# Design review: a minibinder against a thioesterase domain

The binder covers an exposed strand of a thioesterase domain-containing protein from Pseudomonadota, along with a neighbouring helix and nearby loops. All structures and binding outcomes here come from computation, not experiment.

Target sequence: MAHEFPIRVYYEDTDLAGIVFYANYLKFIERGRSELIRALGIDQAALKADQGLVFAVRRVEADYLRSAKYDDELIVTTEITAETGARIMMDQTVERDGEVLFAAHVVIVCMNEAGAPQRLPADIRRKLSPKLH

Starting binder, 72 residues: DDDELEQFYVVRDSKGNEMDIKIRLRGIREGGREKLRIVIDFEYKSMKGMNPLKVLVDALNDADDIFRERFN

The two are predicted to dock like this:
């Protein structure tokens, strides 16, 4: 079952015509990922402060299917589909009333502050396991 | 067919952060409908306080007119 995070579109997300900028879908899905990670009990700020580890986007493959507009009520869906060493694979969508507007495959990498990939800590890996599909 | 665009960004700031971003865009037309497919790859060479999402969003916003012109 995918994690769901609601978003309302505000004018700051849109061009003058009220249409969401293409790049802002990436902001929407980042919020969805952050909230899923929080729900799993992973504190990203503590991970960075205590172990010097961050999650960063390695790759996004996405389809823009339909536009979102000012005042739309959207749902970001996030599902962890795989985890391999330093990487977490996720499928994400942005939906309006059940219609998929944007669909993405996202690869997240765990890395140190020098930008080098690092193996996911064991406690993090365990927290991810119940949500894998 | 020939609608694929490829762009490279090398981002380096005064804080010592360095990142390469490769963006590939392709318009796909099916049954009179259009969709835009993107593939974005990041290569991090230093992460000394860099916000990768912000850098990506800023780069894509700078190119937004290209997206609209090719796929709207």
């Amino acid at each position: 079952m995918a994690h769901e995070f609601p978003i309302r579109v505000y004018y700051e997300d849109t061009d003058l015509a009220g249409i969401v900028f293409y790049a802002n879908y990436l902001k929407f899905i980042e919020r969805g990922r952050s909230e899923l990670i929080r729900a799993l009990g992973i504190d990203q700020a503590a991970l960075k402060a205590d172990q010097g580890l961050v999650f960063a986007v390695r790759r996004v493959e996405a389809d823009y299917l339909r536009s979102a507009k000012y005042d739309d009520e959207l749902i970001v869906t996030t599902e962890i589909t795989a985890e391999t060493g330093a990487r977490i694979m996720m499928d994400q969508t942005v939906e309006r009333d059940g219609e998929v507007l944007f669909a993405a495959h996202v690869v997240i990498v765990c890395m140190n502050e020098a930008g080098a990939p690092q193996r996911l800590p064991a406690d993090i890996r365990r927290k991810l396991s119940p949500k894998l599909h | 067919d020939d609608d694929e665009l490829e762009q490279f960004y090398v981002v380096r700031d005064s804080k010592g952060n360095e990142m390469d971003i490769k963006i590939r865009l392709r318009g796909i037309r099916e049954g009179g409908r259009e969709k835009l497919r993107i593939v974005i790859d990041f290569e991090y060479k230093s992460m000394k306080g860099m916000n990768p999402l912000k850098v990506l969003v800023d780069a894509l916003n700078d190119a937004d007119d290209i997206f609209r012109e090719r796929f709207n």

The binder's third strand pairs with the target strand through backbone hydrogen bonds to target Arg58, Val60, Ala62 and Tyr64. Its helix lies against target Tyr22, Ala23, Leu26, Lys27 and Glu30, and the connecting loop reaches target Met111 and Glu113.

Each trial swaps binder residues in the working design, the best so far, and is compared with it. Target residues are always labelled as such.

## Trial 1: Asp41→Gln, Asp64→Ile

Asp41 forms salt bridges with target Arg58 and Arg59, while helix residue Asp64 grazes target Phe21 and Tyr22. The pair of swaps is predicted to impair binding severely. The variant cannot be placed reliably, so either lost charge pairing or an ill-fitting isoleucine could be responsible.

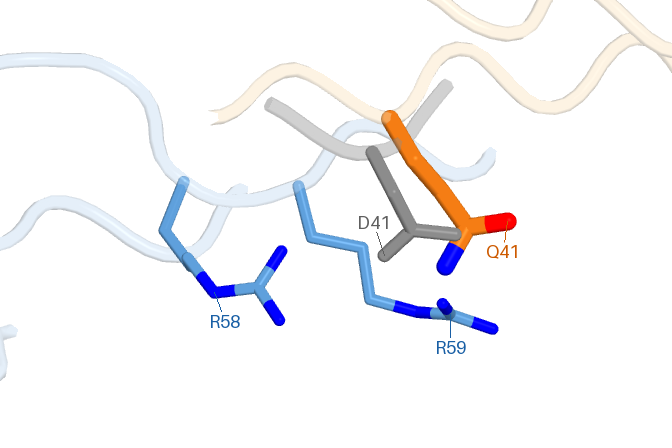
Asp41→Gln, overlaid on the earlier pose, with the old side chain gray, the new one orange and target Arg58 and Arg59 blue. These views use one predicted model apiece and draw its polar contacts as dashes; only those that persist from model to model count as bonds in the text.

## Trial 2: Lys35→Arg, Ile38→Tyr

Lys35 pairs with target Asp63 and touches target Leu65; Ile38 rests against target Ala62 and Tyr64. These swaps are predicted to impair binding. Arg35 keeps the salt bridge, and Tyr38 reaches target Leu26 and hydrogen-bonds to target Tyr64, but Ile40 loses its packing against target Val60. The larger ring may crowd the paired strands.

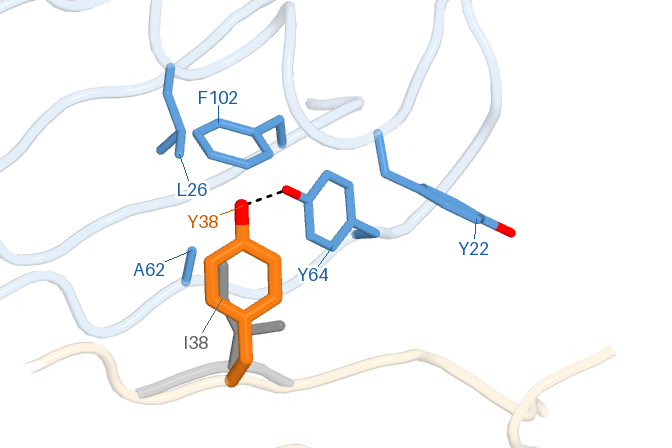
Ile38→Tyr among target Tyr22, Leu26, Ala62, Tyr64 and Phe102.

## Trial 3: Ile40→Pro, Lys48→Arg, Arg68→Phe

Ile40 pairs its backbone with target Val60, Lys48 skims target Glu113, and Arg68 forms a salt bridge with target Asp15. Binding is predicted to be greatly impaired, and no dependable pose emerges. Proline lacks the amide hydrogen used in strand pairing, making it the likeliest cause, though it is not tested alone.

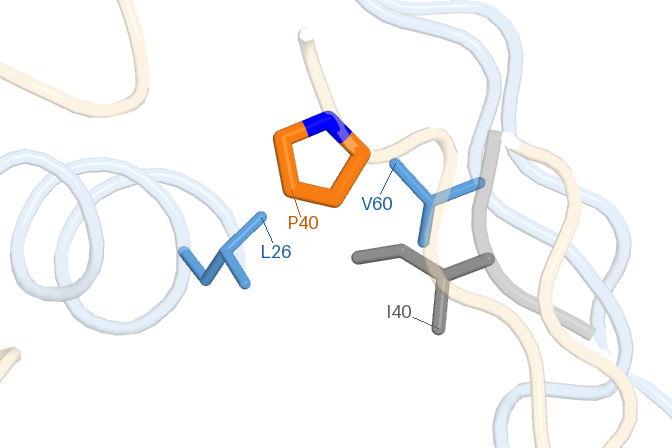
Ile40→Pro, overlaid on the earlier pose, near target Leu26 and Val60.

## Trial 4: Val39→Ile, Met47→Ala, Asp64→Leu

Val39 touches target Glu61, Met47 lies against target Met111 and Glu113, and Asp64 brushes target Phe21 and Tyr22. Together the swaps are predicted to impair binding sharply. With no trustworthy pose, lost loop packing cannot be separated from the strand and helix changes.

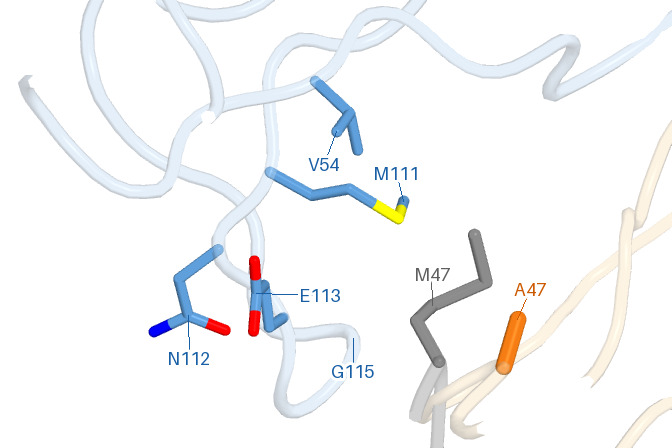
Met47→Ala, overlaid on the earlier pose, near target Val54, Met111 and Glu113.

## Trial 5: Arg24→Gln, Leu36→Ile, Asp41→Gln

Arg24, on the second strand, sits near the like-charged target Arg59. Leu36 contacts target Tyr22 and Tyr64, and Asp41 bridges target Arg58 and Arg59. Predicted binding is essentially unchanged, and the swaps are not kept.

Ile36 preserves its contacts, Gln41 hydrogen-bonds to target Arg59, and Gln24 has no consistent partner. Relief of repulsion may offset the lost salt bridges. Tolerance of Gln41 here also casts suspicion on Ile64 in trial 1.

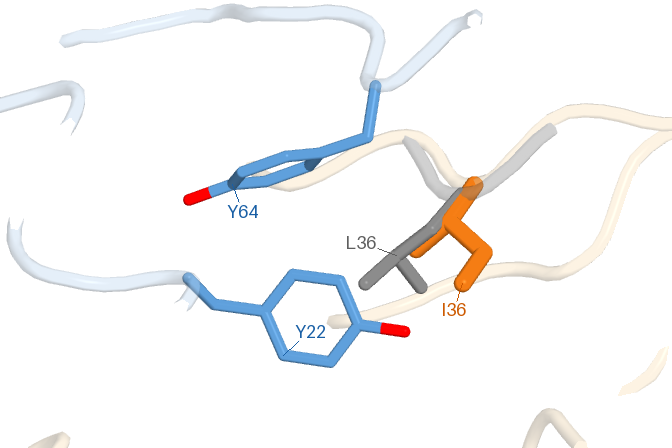
Leu36→Ile beside target Tyr22 and Tyr64.

## Trial 6: Arg33→Gly, Met47→Ala, Val57→Gln

Arg33 lies against target Arg66, Met47 against target Met111 and Glu113, and binder Val57 against target Lys27. This combination is predicted to impair binding. Gly33 loses contact, Ala47 and Gln57 only graze the target, and Lys35 loses its salt bridge. Thinner packing at several sites probably contributes.

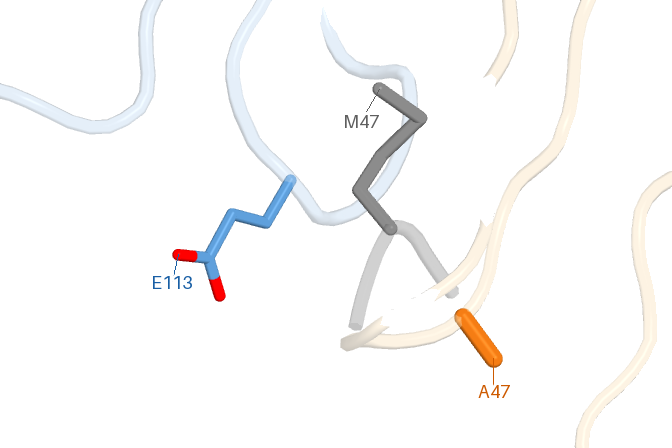
Met47→Ala near target Glu113, with the old binder overlaid on the new pose.

## Trial 7: Leu36→Val, Ile38→Tyr

Leu36 touches target Tyr22 and Tyr64, and Ile38 touches target Ala62 and Tyr64. The prediction is impaired binding. Both backbone bonds survive, and Tyr38 reaches target Tyr22, Leu26 and Phe102, but neither new side chain packs against target Tyr64. Ile40, Met47 and Leu56 also lose packing, again suggesting that tyrosine gains contacts at its neighbours' expense.

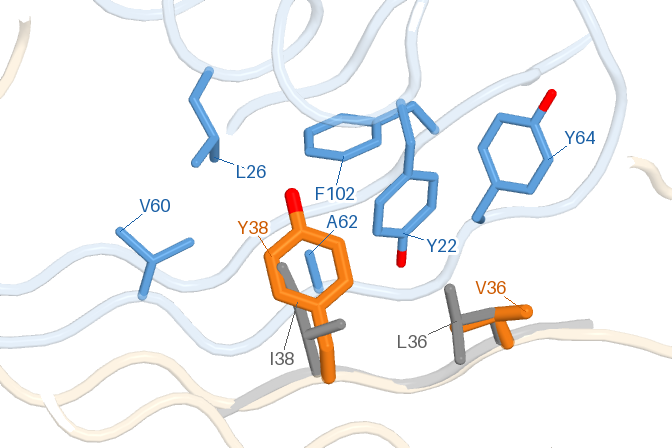
Ile38→Tyr and Leu36→Val among target Tyr22, Leu26, Tyr64 and Phe102.

## Trial 8: Lys35→Ile, Leu60→Val

Lys35 lies across target Asp63 and Leu65, while helix residue Leu60 meets target Ala23 and Leu26. The swaps leave predicted binding about level and are not retained. Both new residues keep those packing partners, although the salt bridge to target Asp63 disappears. Position 35 may therefore not need a charge.

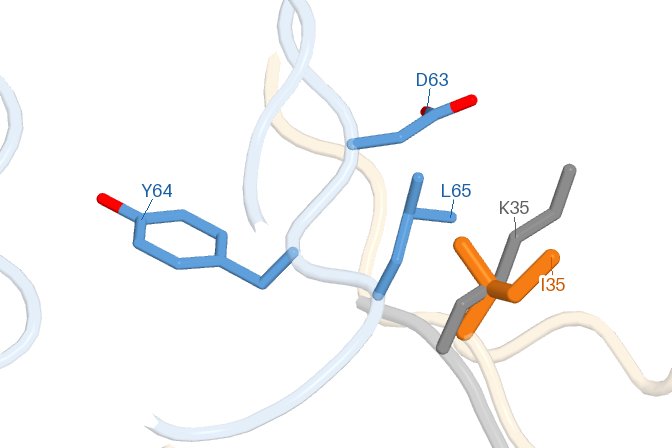
Lys35→Ile beside target Asp63, Tyr64 and Leu65.

## Trial 9: Arg24→Leu, Val39→Ala, Ser46→Met

Arg24 is near target Arg59, Val39 rests on target Glu61, and Ser46 lightly touches target Glu113 and Ala114. The three swaps are predicted to impair binding. Ala39 scarcely reaches the target strand, and neither Leu24 nor Met46 holds a contact. Lost packing at 39 is a plausible but unisolated cause.

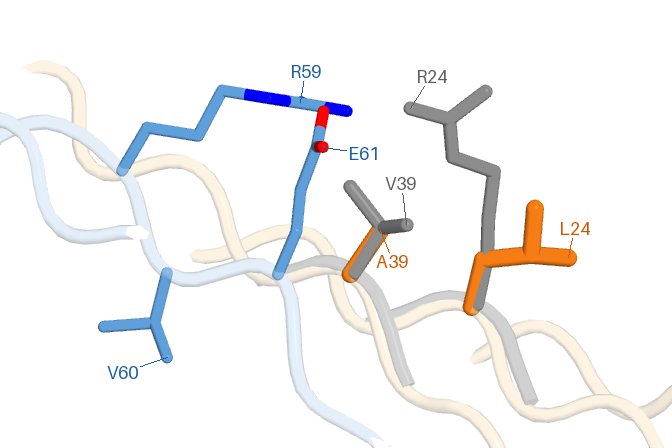
Val39→Ala and Arg24→Leu with target Arg59, Val60 and Glu61.

## Trial 10: Arg33→Trp, Tyr44→Glu

Arg33 contacts target Arg66. Tyr44 nestles against target Ala56, Val57 and Met111 and hydrogen-bonds to that valine's backbone. A large impairment of binding is predicted, with no reliable pose. Putting a carboxylate on this nonpolar patch is probably costly, though Trp33 may contribute.

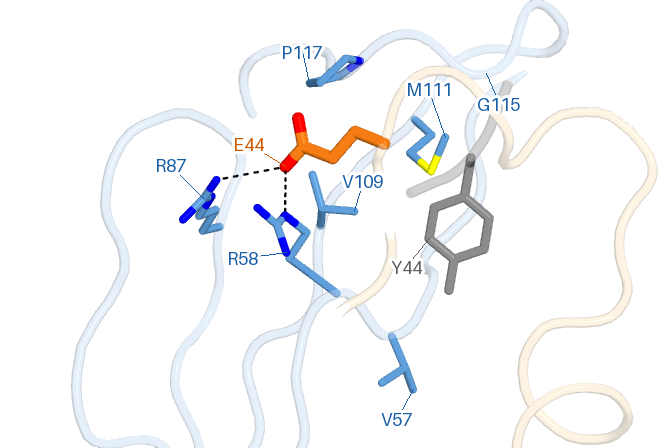
Tyr44→Glu near target Val57, Arg58, Arg87 and Met111.

## Trial 11: Met47→Ala, Asp64→Leu

Met47 contacts target Met111 and Glu113, and Asp64 just reaches target Phe21 and Tyr22. Swapping both is predicted to impair binding severely, and the pose is again uncertain. Trial 4's loss thus does not require Ile39. Since the Ala47 variant in trial 6 retains a pose, Leu64 looks the more damaging swap.

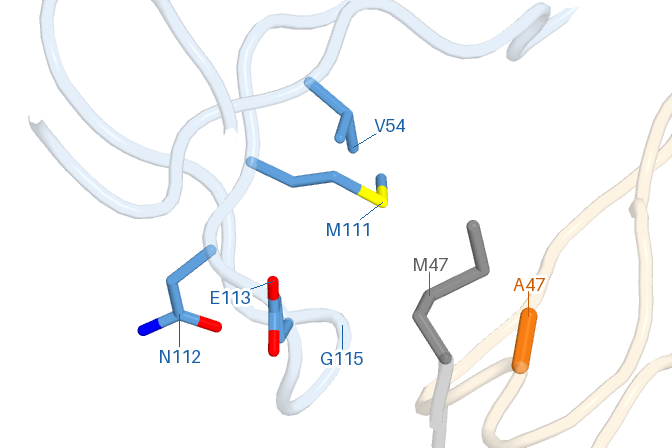
Met47→Ala, superposed on the earlier pose, beside target Met111, Asn112 and Glu113.

## Trial 12: Lys35→Tyr, Ile38→Val

Lys35 contacts target Asp63 and Leu65, and Ile38 contacts target Ala62 and Tyr64. This pair is predicted to improve binding, and the variant replaces the start as the working design.

Tyr35 covers the same two residues without a salt bridge. Val38 keeps its backbone bond and its packing against target Tyr64, and Arg33 no longer holds its charge close to that of target Arg66. A broad ring at 35 or less bulk at 38 may help the strands settle together.

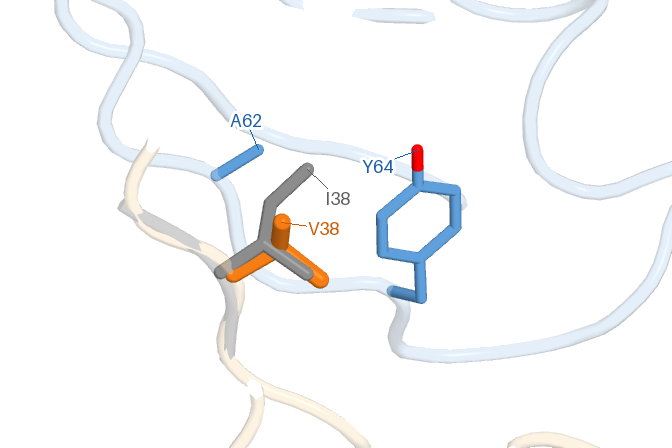
Ile38→Val beside target Ala62 and Tyr64.

## Trial 13: Phe42→Val, Asp64→Leu

Phe42 lies against target Val57 and Arg58, pairing with the latter's backbone, and Asp64 now rests on target Phe21. The swaps are predicted to impair binding greatly. No dependable pose is available to explain this, but every variant with leucine or isoleucine at 64 has fared similarly.

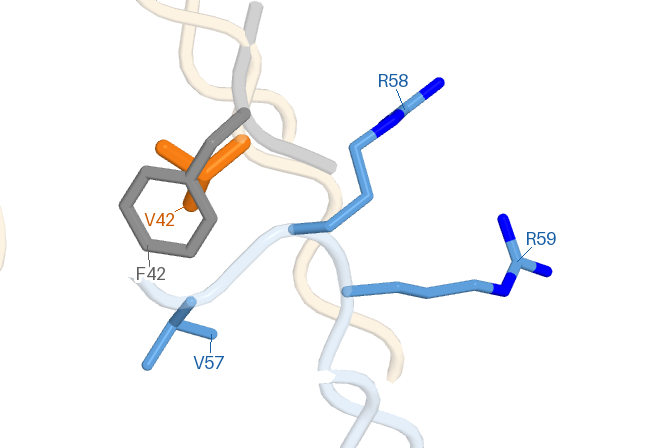
Phe42→Val, overlaid on the earlier pose, near target Val57, Arg58 and Arg59.

## Trial 14: Val38→Leu, Tyr44→Gln, Leu60→Val

Val38 touches target Tyr64; Tyr44 covers target Ala56, Val57 and Met111; Leu60 meets target Ala23 and Leu26. Binding is predicted to be heavily impaired. Leu38 and Val60 keep their partners, whereas Gln44 only skims target Arg58 and Gly115. As in trial 10, losing the tyrosine's packing and hydrogen bond seems the main cost.

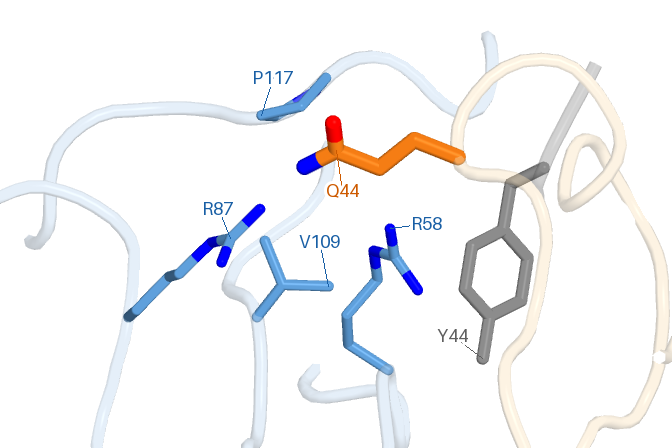
Tyr44→Gln near target Arg58, Arg87, Val109 and Pro117, with the old binder overlaid on the new pose.

## Trial 15: Leu56→Ile, Leu60→Met, Asp64→Phe

Along the binder helix, Leu56 touches target Leu26, Leu60 touches target Ala23 and Leu26, and Asp64 touches target Phe21. The set is predicted to improve binding greatly, and all three swaps enter the working design.

Met60 additionally reaches target Tyr64, and Phe64 takes over from Phe67 against target Tyr22. Ile56 only grazes target Leu26, and Arg68 loses its salt bridge. Aromatic packing and methionine's flexible reach may explain the gain, though neither is isolated. Hydrophobicity alone at 64 would not account for the leucine and isoleucine variants.

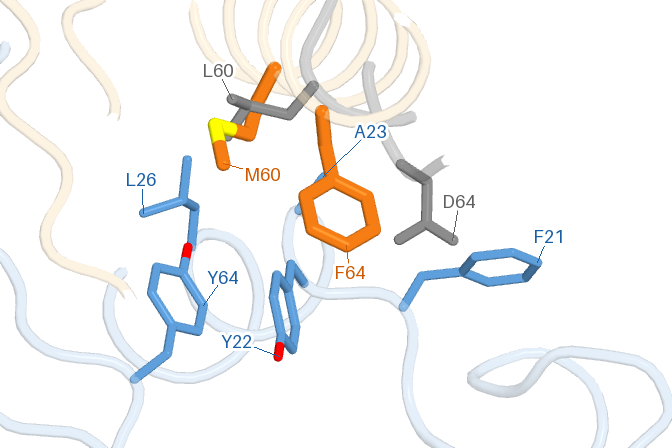
Leu60→Met and Asp64→Phe among target Phe21, Tyr22, Ala23, Leu26 and Tyr64.

## Trial 16: Phe42→Val, Met47→Ile

Phe42 contacts target Val57 and Arg58, while Met47 touches target Met111 and pairs with the backbone of target Glu113. Improved binding is predicted, so both swaps are carried forward.

Both backbone pairings persist. Ile47 packs against target Met111 and Glu113, and Ile56 now meets target Val57, perhaps using room vacated by the ring. Tolerance of Val42 here further implicates Leu64 in trial 13.

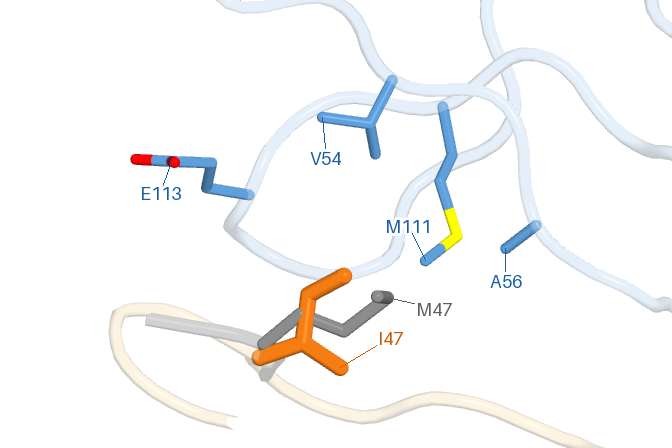
Met47→Ile beside target Val54, Ala56, Met111 and Glu113.

## Trial 17: Val39→Ile, Val42→Ala, Arg70→Lys

Val39 touches target Glu61, Val42 pairs with the backbone of target Arg58, and Arg70 has no regular target partner. Predicted binding is little changed, and the working design stands. The contacts stay the same, suggesting that position 42 now acts mainly through its backbone.

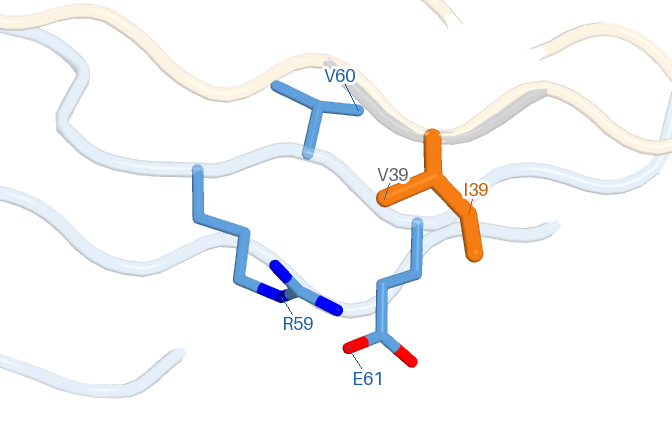
Val39→Ile beside target Arg59, Val60 and Glu61.

## The resulting design

The best design comes from trial 16 and carries Lys35→Tyr, Ile38→Val, Phe42→Val, Met47→Ile, Leu56→Ile, Leu60→Met and Asp64→Phe. Together these are predicted to improve binding greatly over the start, with a confidently modelled interface.

Final sequence: DDDELEQFYVVRDSKGNEMDIKIRLRGIREGGREYLRVVIDVEYKSIKGMNPLKVIVDAMNDAFDIFRERFN

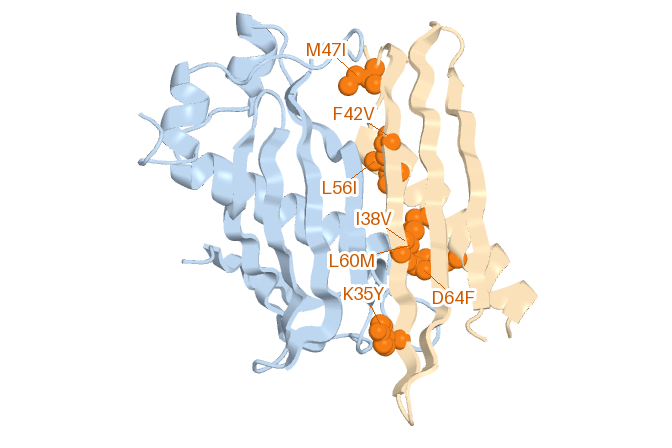
The final complex, with the target pale blue, the binder pale orange and side chains that differ from the start as orange spheres.

## What this target wants from a binder

The predictions favor an unbroken strand pairing, with binder positions 36, 38, 40 and 42 bonded to target Tyr64, Ala62, Val60 and Arg58. Along it they favor tyrosine at 35, leucine or isoleucine at 36, compact valine at 38, and valine or isoleucine at 39. Position 42 can be small. Asp41 complements the target's arginines, although glutamine is tolerated when Arg24 is also neutralized.

Beyond the pairing, they favor Tyr44 on the patch formed by target Ala56, Val57 and Met111, with a substantial nonpolar residue such as isoleucine at 47. On the helix, the preferred combination is Ile56, Met60 and Phe64, covering target Val57, Leu26 and Tyr22.

The predictions disfavor variants with tyrosine at 38, proline at 40, alanine at 39 or 47, glutamate or glutamine at 44, and leucine or isoleucine at 64. Because every trial combines swaps, each single-position preference remains an inference.